User: What surface does this minibinder cover on its target, a bacterial flavodoxin-like domain-containing protein?

Target: MRMIVVFYSFEGNTKLIAESIAEAIDADILELKPKKEMKSKGFMKYVWGGKAAMMKTKPELLAFENNPQDYDVLFIGTPVWAWTYTPPLNTFLSTCSLSNKKIALFCCHGGGKGKIFEKMQKALEGNQILGEIDFRDPLKKNTDTNIQRAKEWAKDITKTI

Starting binder: QTLKELVEERLKELGLEDKTERMEEILAKYSDSELEKFAKEFSKDGELNKEDVEIIIKGVLSM

In silico complex, binder last:
């Protein structure tokens, strides 16, 4: 079975988790990179990012080096902005027609995940959702523990397939 | 009305009064001038409406 971790990361939290997962299960990795990254930092990131997420904007992404359609198992990860998934992930979910795939979901947040996994599952109808996991500020809080949590979770997910 | 006052009022309307201290802590890191400039840039017509303020609250609290 071919496995890939697909993710967007703005400040590195989701990248840390994605890399830990990919290492643990020997999966390929694909970072979603918008052609124009949001310029906001700090306070402005919270607000402008949240607005873009709530408006369901679809920024153009850089070309993919790996085609997600070629994989059987996808781990899909995102930061939580305004209690939903980010605009780069919205572009991915709306343009990459995934069906009959085995999918595991992860997210990183500072203030809670809200209903992000319900929203992602709705966008991923026609696929089998294997599991979900969230992380609070893993670059800054309990980093080693969260890396281990991510690795153990990813291995457990692969045992179910 | 200032951004701080609009946020406080909207938090009550949304039933998020228990988040007021966290919002005040975050906003206190910025001067009134900085917040006023932000509010003008964020609004379409120079005034924040309730939807704008709700977006601000949800953006800050979810991160």
């Amino acid at each position: 079975m071919r496995m890939i971790v697909v993710f967007y990361s703005f400040e590195g939290n989701t990248k840390l988790i994605a890399e830990s997962i990919a290492e643990a299960i020997d999966a390929d990795i694909l970072e979603l990179k918008p052609k124009k990254e949001m310029k906001s930092k700090g306070f402005m990131k919270y607000v402008w990012g949240g607005k873009a997420a709530m408006m369901k904007t679809k920024p153009e992404l850089l070309a993919f080096e790996n085609n997600p359609q070629d994989y059987d198992v996808l781990f899909i990860g995102t930061p939580v902005w305004a209690w939903t998934y980010t605009p780069p992930l919205n572009t991915f979910l709306s343009t990459c027609s995934l069906s009959n795939k085995k999918i595991a979901l992860f997210c990183c947040h500072g203030g809670g995940k809200g209903k992000i996994f319900e929203k992602m599952q709705k966008a991923l109808e026609g696929n089998q959702i294997l599991g979900e996991i969230d992380f609070r500020d893993p670059l800054k809080k309990n980093t080693d523990t969260n890396i281990q949590r991510a690795k153990e979770w990813a291995k457990d997910i692969t045992k179910t397939i | 009305q200032t951004l701080k006052e609009l946020v406080e009022e909207r938090l009550k309307e949304l039933g998020l009064e228990d988040k007021t201290e966290r919002m005040e802590e975050i906003l206190a890191k910025y001067s009134d001038s900085e917040l006023e400039k932000f509010a003008k840039e964020f609004s379409k017509d120079g005034e924040l409406n309730k939807e704008d303020v709700e977006i601000i609250i949800k953006g800050v609290l979810s991160m």

Advisor: It covers a largely hydrophobic patch: the target's helical residues Phe43, Met44, Tyr46, Val47 and Met54, and loops carrying Trp81, Ala82, Trp83 and Gly110. All structures and outcomes here come from comparing computed models, not from measurements.

User: Binder Ile55 touches target Lys51 and Met54, binder Lys58 touches target Met54, Ala82 and Trp83, and binder Gly59 grazes target Tyr46 and Ala82. Does I55Y+K58R+G59Q improve binding?

Advisor: No, predicted binding is worse. The mutant has no reliable placement on the target, so contacts cannot show which mutation is responsible.

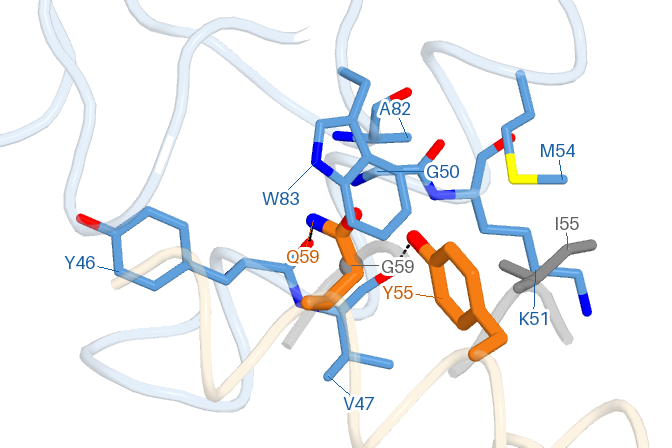
I55Y and G59Q, old side chains gray and new ones orange, with target residues including Tyr46, Lys51 and Met54 in blue. Only one of the repeated predictions is pictured each time, with dashes for its possible hydrogen bonds; the text counts only contacts that most of the models share.

User: Binder Ile56 touches target Val47, while binder Met63 meets target Tyr46 and Trp81 and makes backbone hydrogen bonds with Gly110 and Gly111. Is I56T+K58M+M63A positive, negative or null for affinity?

Advisor: Negative, as modelled. No dependable pose emerges, so lost hydrophobic packing is only a guess.

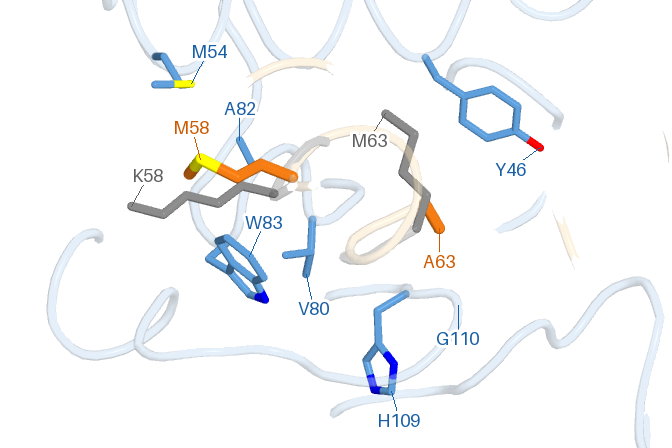
M63A and K58M near target Tyr46, Met54 and Trp83.

User: Binder Phe42 rests on target Val47, Trp48 and Lys51, and binder Val60 on target Phe43 and Tyr46. What affinity change is expected for F42L+V60T?

Advisor: None to speak of. The leucine meets target Met44 and Val47, and threonine keeps the contacts of the similarly shaped valine. The aromatic ring seems dispensable.

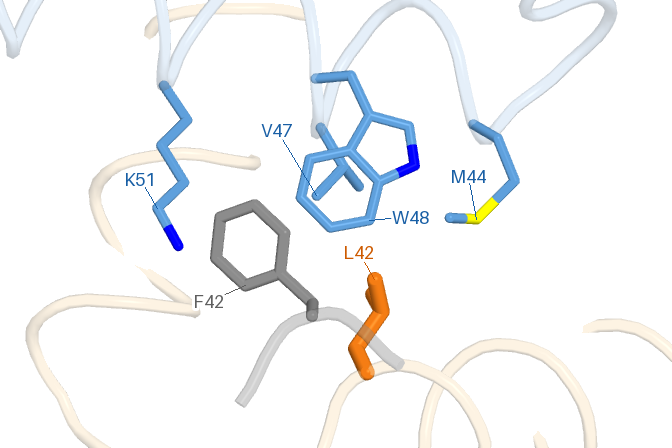
F42L beside target Met44, Val47, Trp48 and Lys51.

User: Binder Phe38, in helix 3, lies against target Phe43, Met44 and Val47, and binder Glu41 brushes target Trp48. Would F38L+E41N+I55L be preferred over the starting binder?

Advisor: No, the starting binder is predicted to bind better. The mutant's pose is too uncertain to explain why.

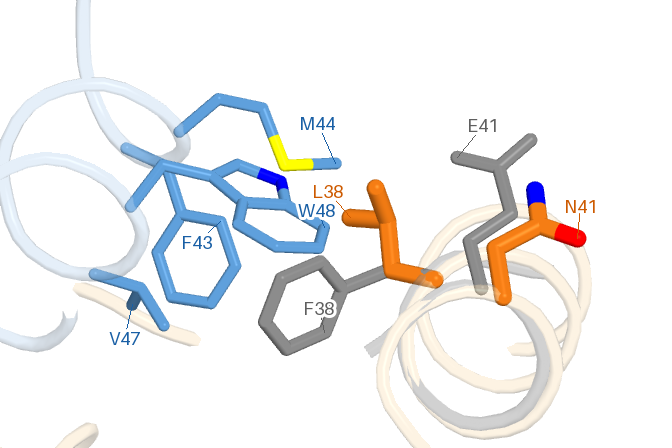
F38L and E41N laid onto the earlier pose, near target Phe43 and Trp48.

User: At those same positions, does F38M+E41M+I55N make a worse binder?

Advisor: Yes, modelled binding is weaker. Again there is no trustworthy pose, and the mutations' effects cannot be separated.

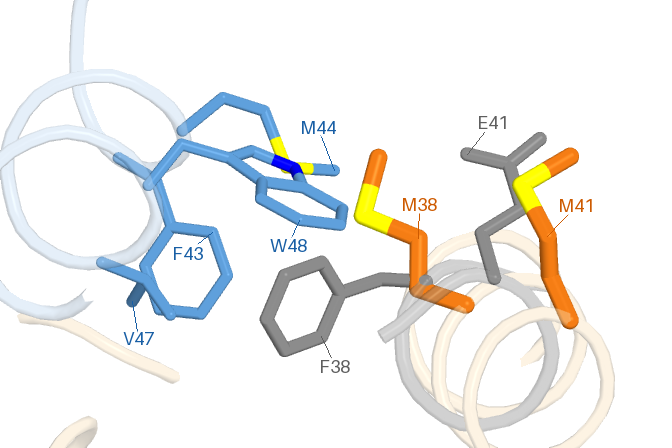
F38M and E41M laid onto the earlier pose, near target Met44 and Trp48.

User: Binder Leu35 only skims target Phe43. Changing it along with binder Lys58 and Met63, what is the predicted effect of L35F+K58W+M63W?

Advisor: Neutral. Binder Phe35 packs against target Phe43, and binder Trp63 adds target Phe10, Lys45, Gly49 and a hydrogen bond to Glu11. But binder Trp58 hardly reaches target Trp83, and binder Val60 loses target Phe43, so gains and losses may cancel.

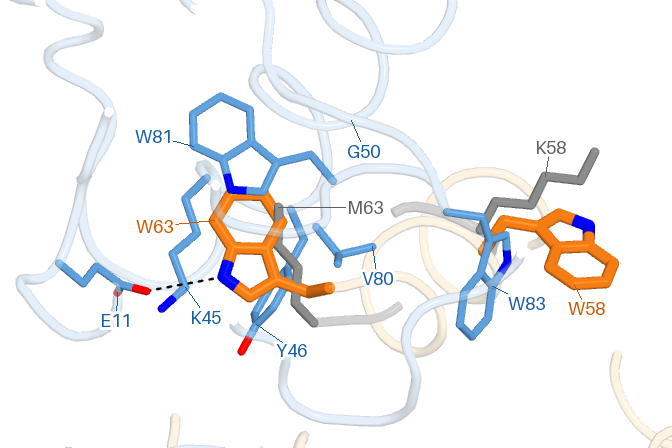
M63W and K58W among target Glu11, Tyr46, Trp81 and Trp83.

User: Binder Lys58 lies across target Met54, Ala82 and Trp83. Does K58R alone improve binding?

Advisor: No, predicted binding stays about the same. Arginine hydrogen-bonds to the backbone of target Ala82, but sits near the likewise positive target Lys119, which may offset that. The working design remains the starting binder.

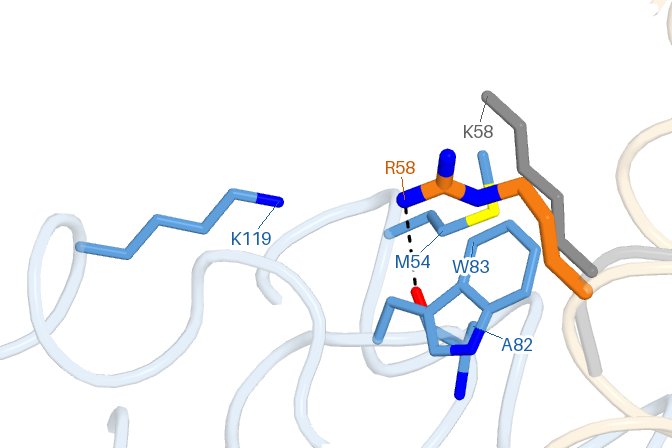
K58R with target Met54, Ala82, Trp83 and Lys119.

User: Binder Leu27, in helix 2, touches target Phe43. With binder Phe42 and Gly59 also changed, is L27F+F42L+G59Q positive, negative or null?

Advisor: Positive in the prediction, and this becomes the working design. Binder Phe27 keeps target Phe43, and binder Leu42 keeps only target Val47. Binder Gln59 packs against target Tyr46, Gly50 and Trp81 and hydrogen-bonds to the backbones of Lys45 and Ala82. Filling the space beside glycine plausibly helps, though no mutant isolates that change.

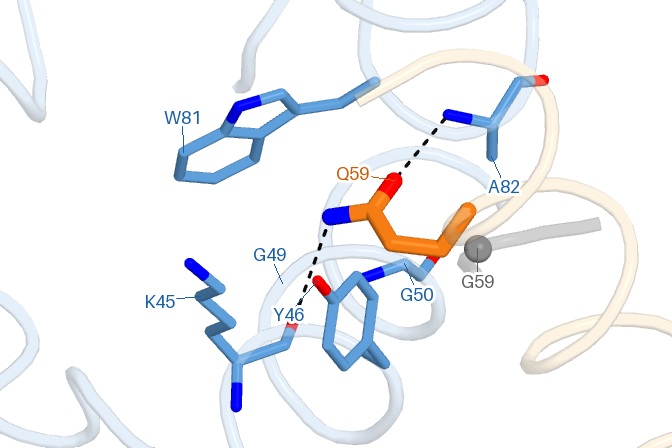
G59Q among target Lys45, Tyr46, Trp81 and Ala82.

User: Now binder Phe27 touches target Phe43, and binder Lys58 touches target Ala82 and Trp83. What affinity change is expected from F27L+K58R?

Advisor: Essentially none, so the working design stays. Leucine keeps target Phe43 and arginine adds target Met54, perhaps balanced by binder Leu61 and Ser62 losing hydrogen bonds to the target backbone.

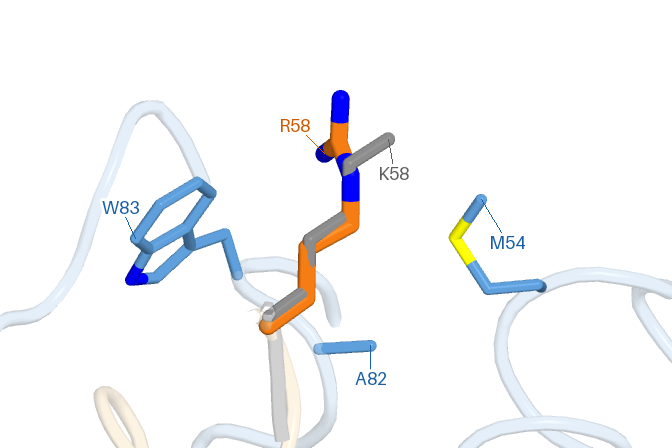
K58R beside target Met54, Ala82 and Trp83.

User: Binder Phe38 currently contacts target Phe43 and Met44. Would F38G be preferred over the working design?

Advisor: Yes, it is predicted to bind far better and is carried forward. Glycine scarcely touches the target, but binder Tyr30 gains target Tyr46 and binder Glu41 gains target Met44. Removing the ring may let its neighbours settle closer; the earlier leucine and methionine kept much of the bulk and came with other mutations. The gain comes despite binder Gln59 losing its bond to target Lys45 and binder Arg22 approaching the like-charged target Arg136.

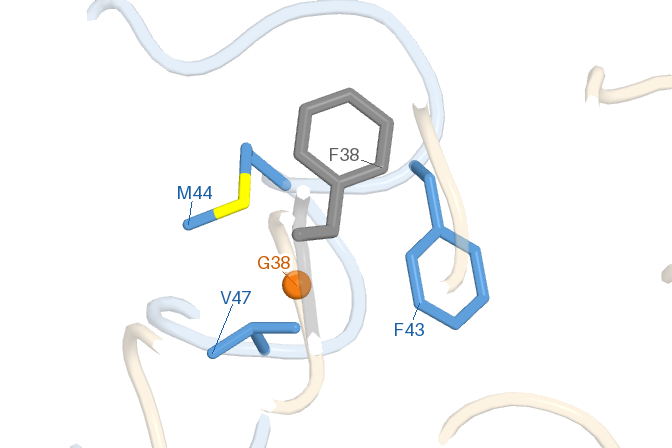
F38G facing target Phe43, Met44 and Val47.

User: Binder Glu34, also in helix 3, grazes target Phe43. Is the binder worse after E34F?

Advisor: Yes, computed binding falls. The ring packs against target Gly42 and Phe43, while binder Glu41 loses target Trp48. Added bulk may disturb how this helix sits.

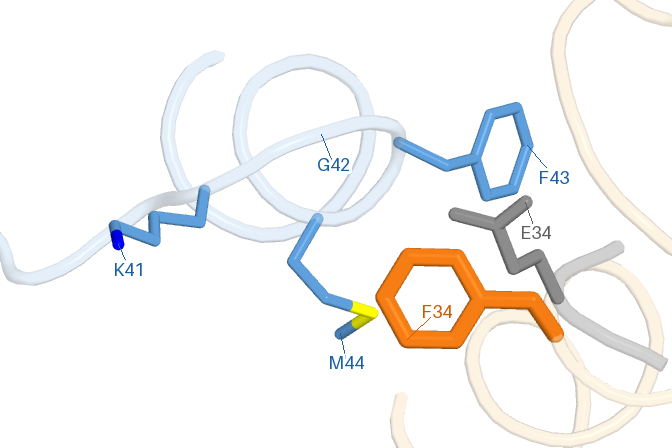
E34F beside target Gly42 and Phe43.

User: Binder Phe27 still touches target Phe43, and binder Lys58 now meets target Met54, Ala82 and Trp83. What is the predicted effect of F27L+K58R on this background?

Advisor: Positive. Both mutations join the working design. Their packing partners are unchanged, arginine nears target Lys119, and binder Leu61 loses a backbone bond to target Gly112, so the contacts do not explain the gain. The same pair is neutral without F38G, suggesting that its value depends on context.

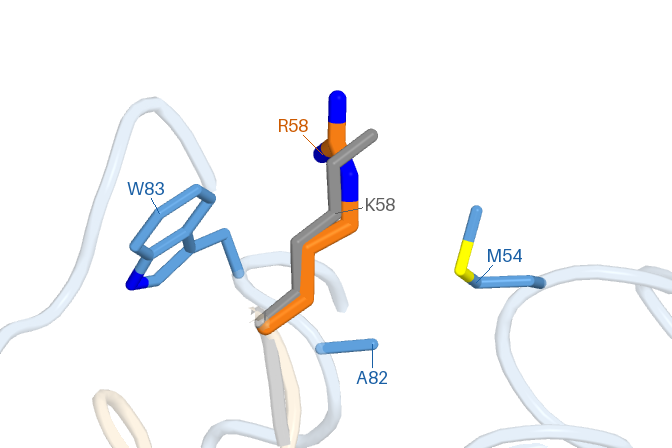
K58R against target Met54, Ala82 and Trp83.

User: Binder Glu34 skims target Phe43, and binder Gln59 sits among target Tyr46, Gly50 and Trp81, bonded to Ala82. Does E34Q+Q59I improve binding?

Advisor: No, predicted binding is far worse. Binder Gln34 remains peripheral. Isoleucine keeps the packing and adds target Gly49, but its side chain cannot hydrogen-bond to Ala82. Binder Ile55 and Arg58 also lose target Lys51 and Met54, respectively. The missing bond is a likely cause, although both mutations come together.

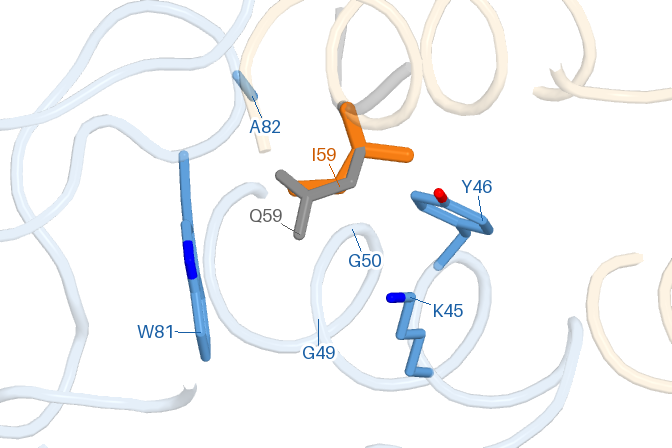
Q59I among target Tyr46, Gly49, Trp81 and Ala82.

User: Binder Asp45 lies in a loop with no lasting target contact. Is D45G positive, negative or null?

Advisor: Null, by prediction, and it is not kept. Glycine makes no consistent contact either, as fits a position outside the interface.

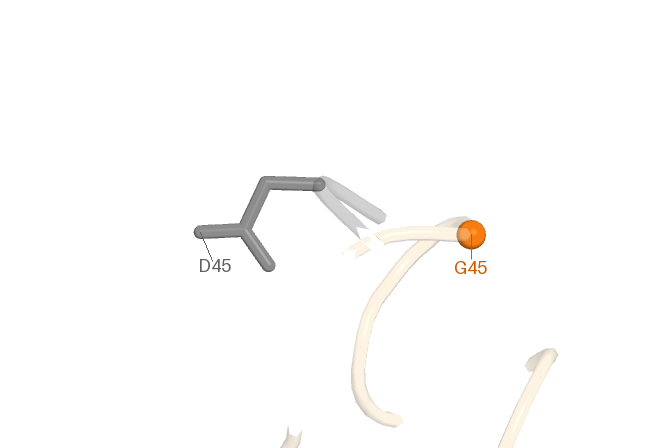
D45G, with the old binder laid onto the new pose and no target residue close enough to draw.

User: Binder Glu41 touches target Met44, Val47 and Trp48, binder Arg58 spans target Met54, Ala82 and Trp83, and binder Val60 meets target Tyr46. What affinity change is expected for E41D+R58W+V60L?

Advisor: A large decrease. The shorter aspartate loses target Val47 and Trp48, though its backbone bonds to Lys51. Tryptophan loses target Met54, leucine keeps target Tyr46, and binder Ile55 loses target Lys51. Thinner packing along the target helix may be responsible.

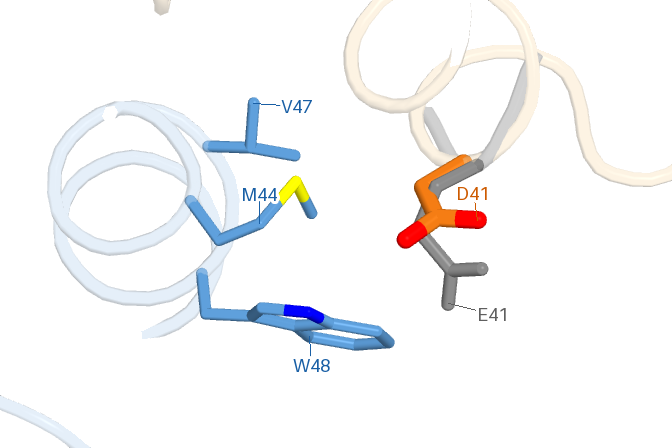
E41D near target Met44, Val47 and Trp48.

User: Binder Ile55 rests on target Gly50, Lys51 and Met54. Would I55Y be preferred over the working design?

Advisor: No, the working design is predicted to bind far better. Tyrosine trades target Met54 for Ala52, and binder Ser62 loses target Val80 while gaining a backbone bond to Gly111. The large ring probably fits less well than isoleucine and shifts helix 4.

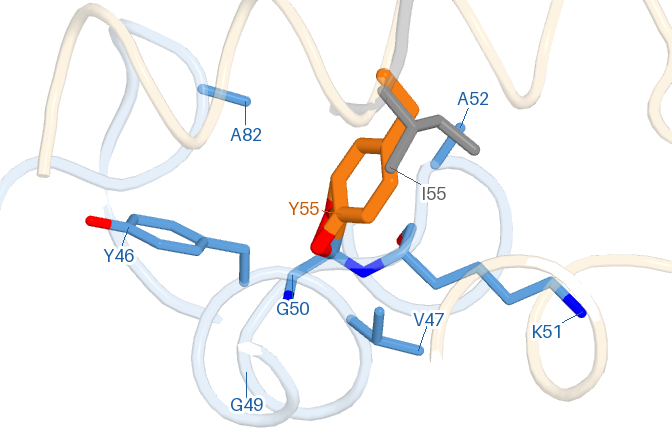
I55Y beside target Gly50, Lys51 and Ala52.

User: Which design is best overall, and what does this target want?

Advisor: The best carries F38G+F42L+K58R+G59Q and is predicted to bind far better than the start, with a confidently modelled interface.

Final binder: QTLKELVEERLKELGLEDKTERMEEILAKYSDSELEKGAKELSKDGELNKEDVEIIIRQVLSM

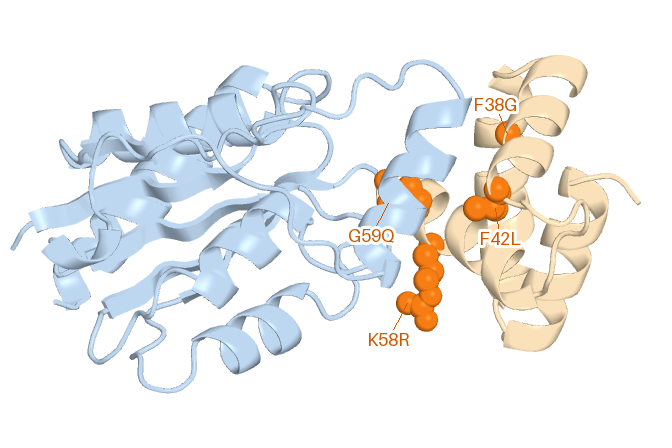
The final complex, target pale blue and binder pale orange, with side chains that differ from the start as orange spheres.

The predictions favor an interface carried by binder helix 4 and its tail. That means isoleucine at 55 against target Lys51 and Met54, a long side chain such as arginine at 58 across target Met54 and Trp83, and glutamine at 59, which both packs and bonds to the backbone of target Ala82. Binder Ser62 and Met63 add backbone bonds to target Gly110.

Elsewhere, they favor glycine at binder position 38, with binder Leu27 and Tyr30 covering target Phe43, and a side chain as long as glutamate at binder position 41 reaching target Val47 and Trp48. They disfavor phenylalanine at binder positions 34 and 38 and tyrosine at 55. Less certainly, since the evidence comes from combined mutations, they also disfavor shortening binder Glu41 or making position 59 purely hydrophobic.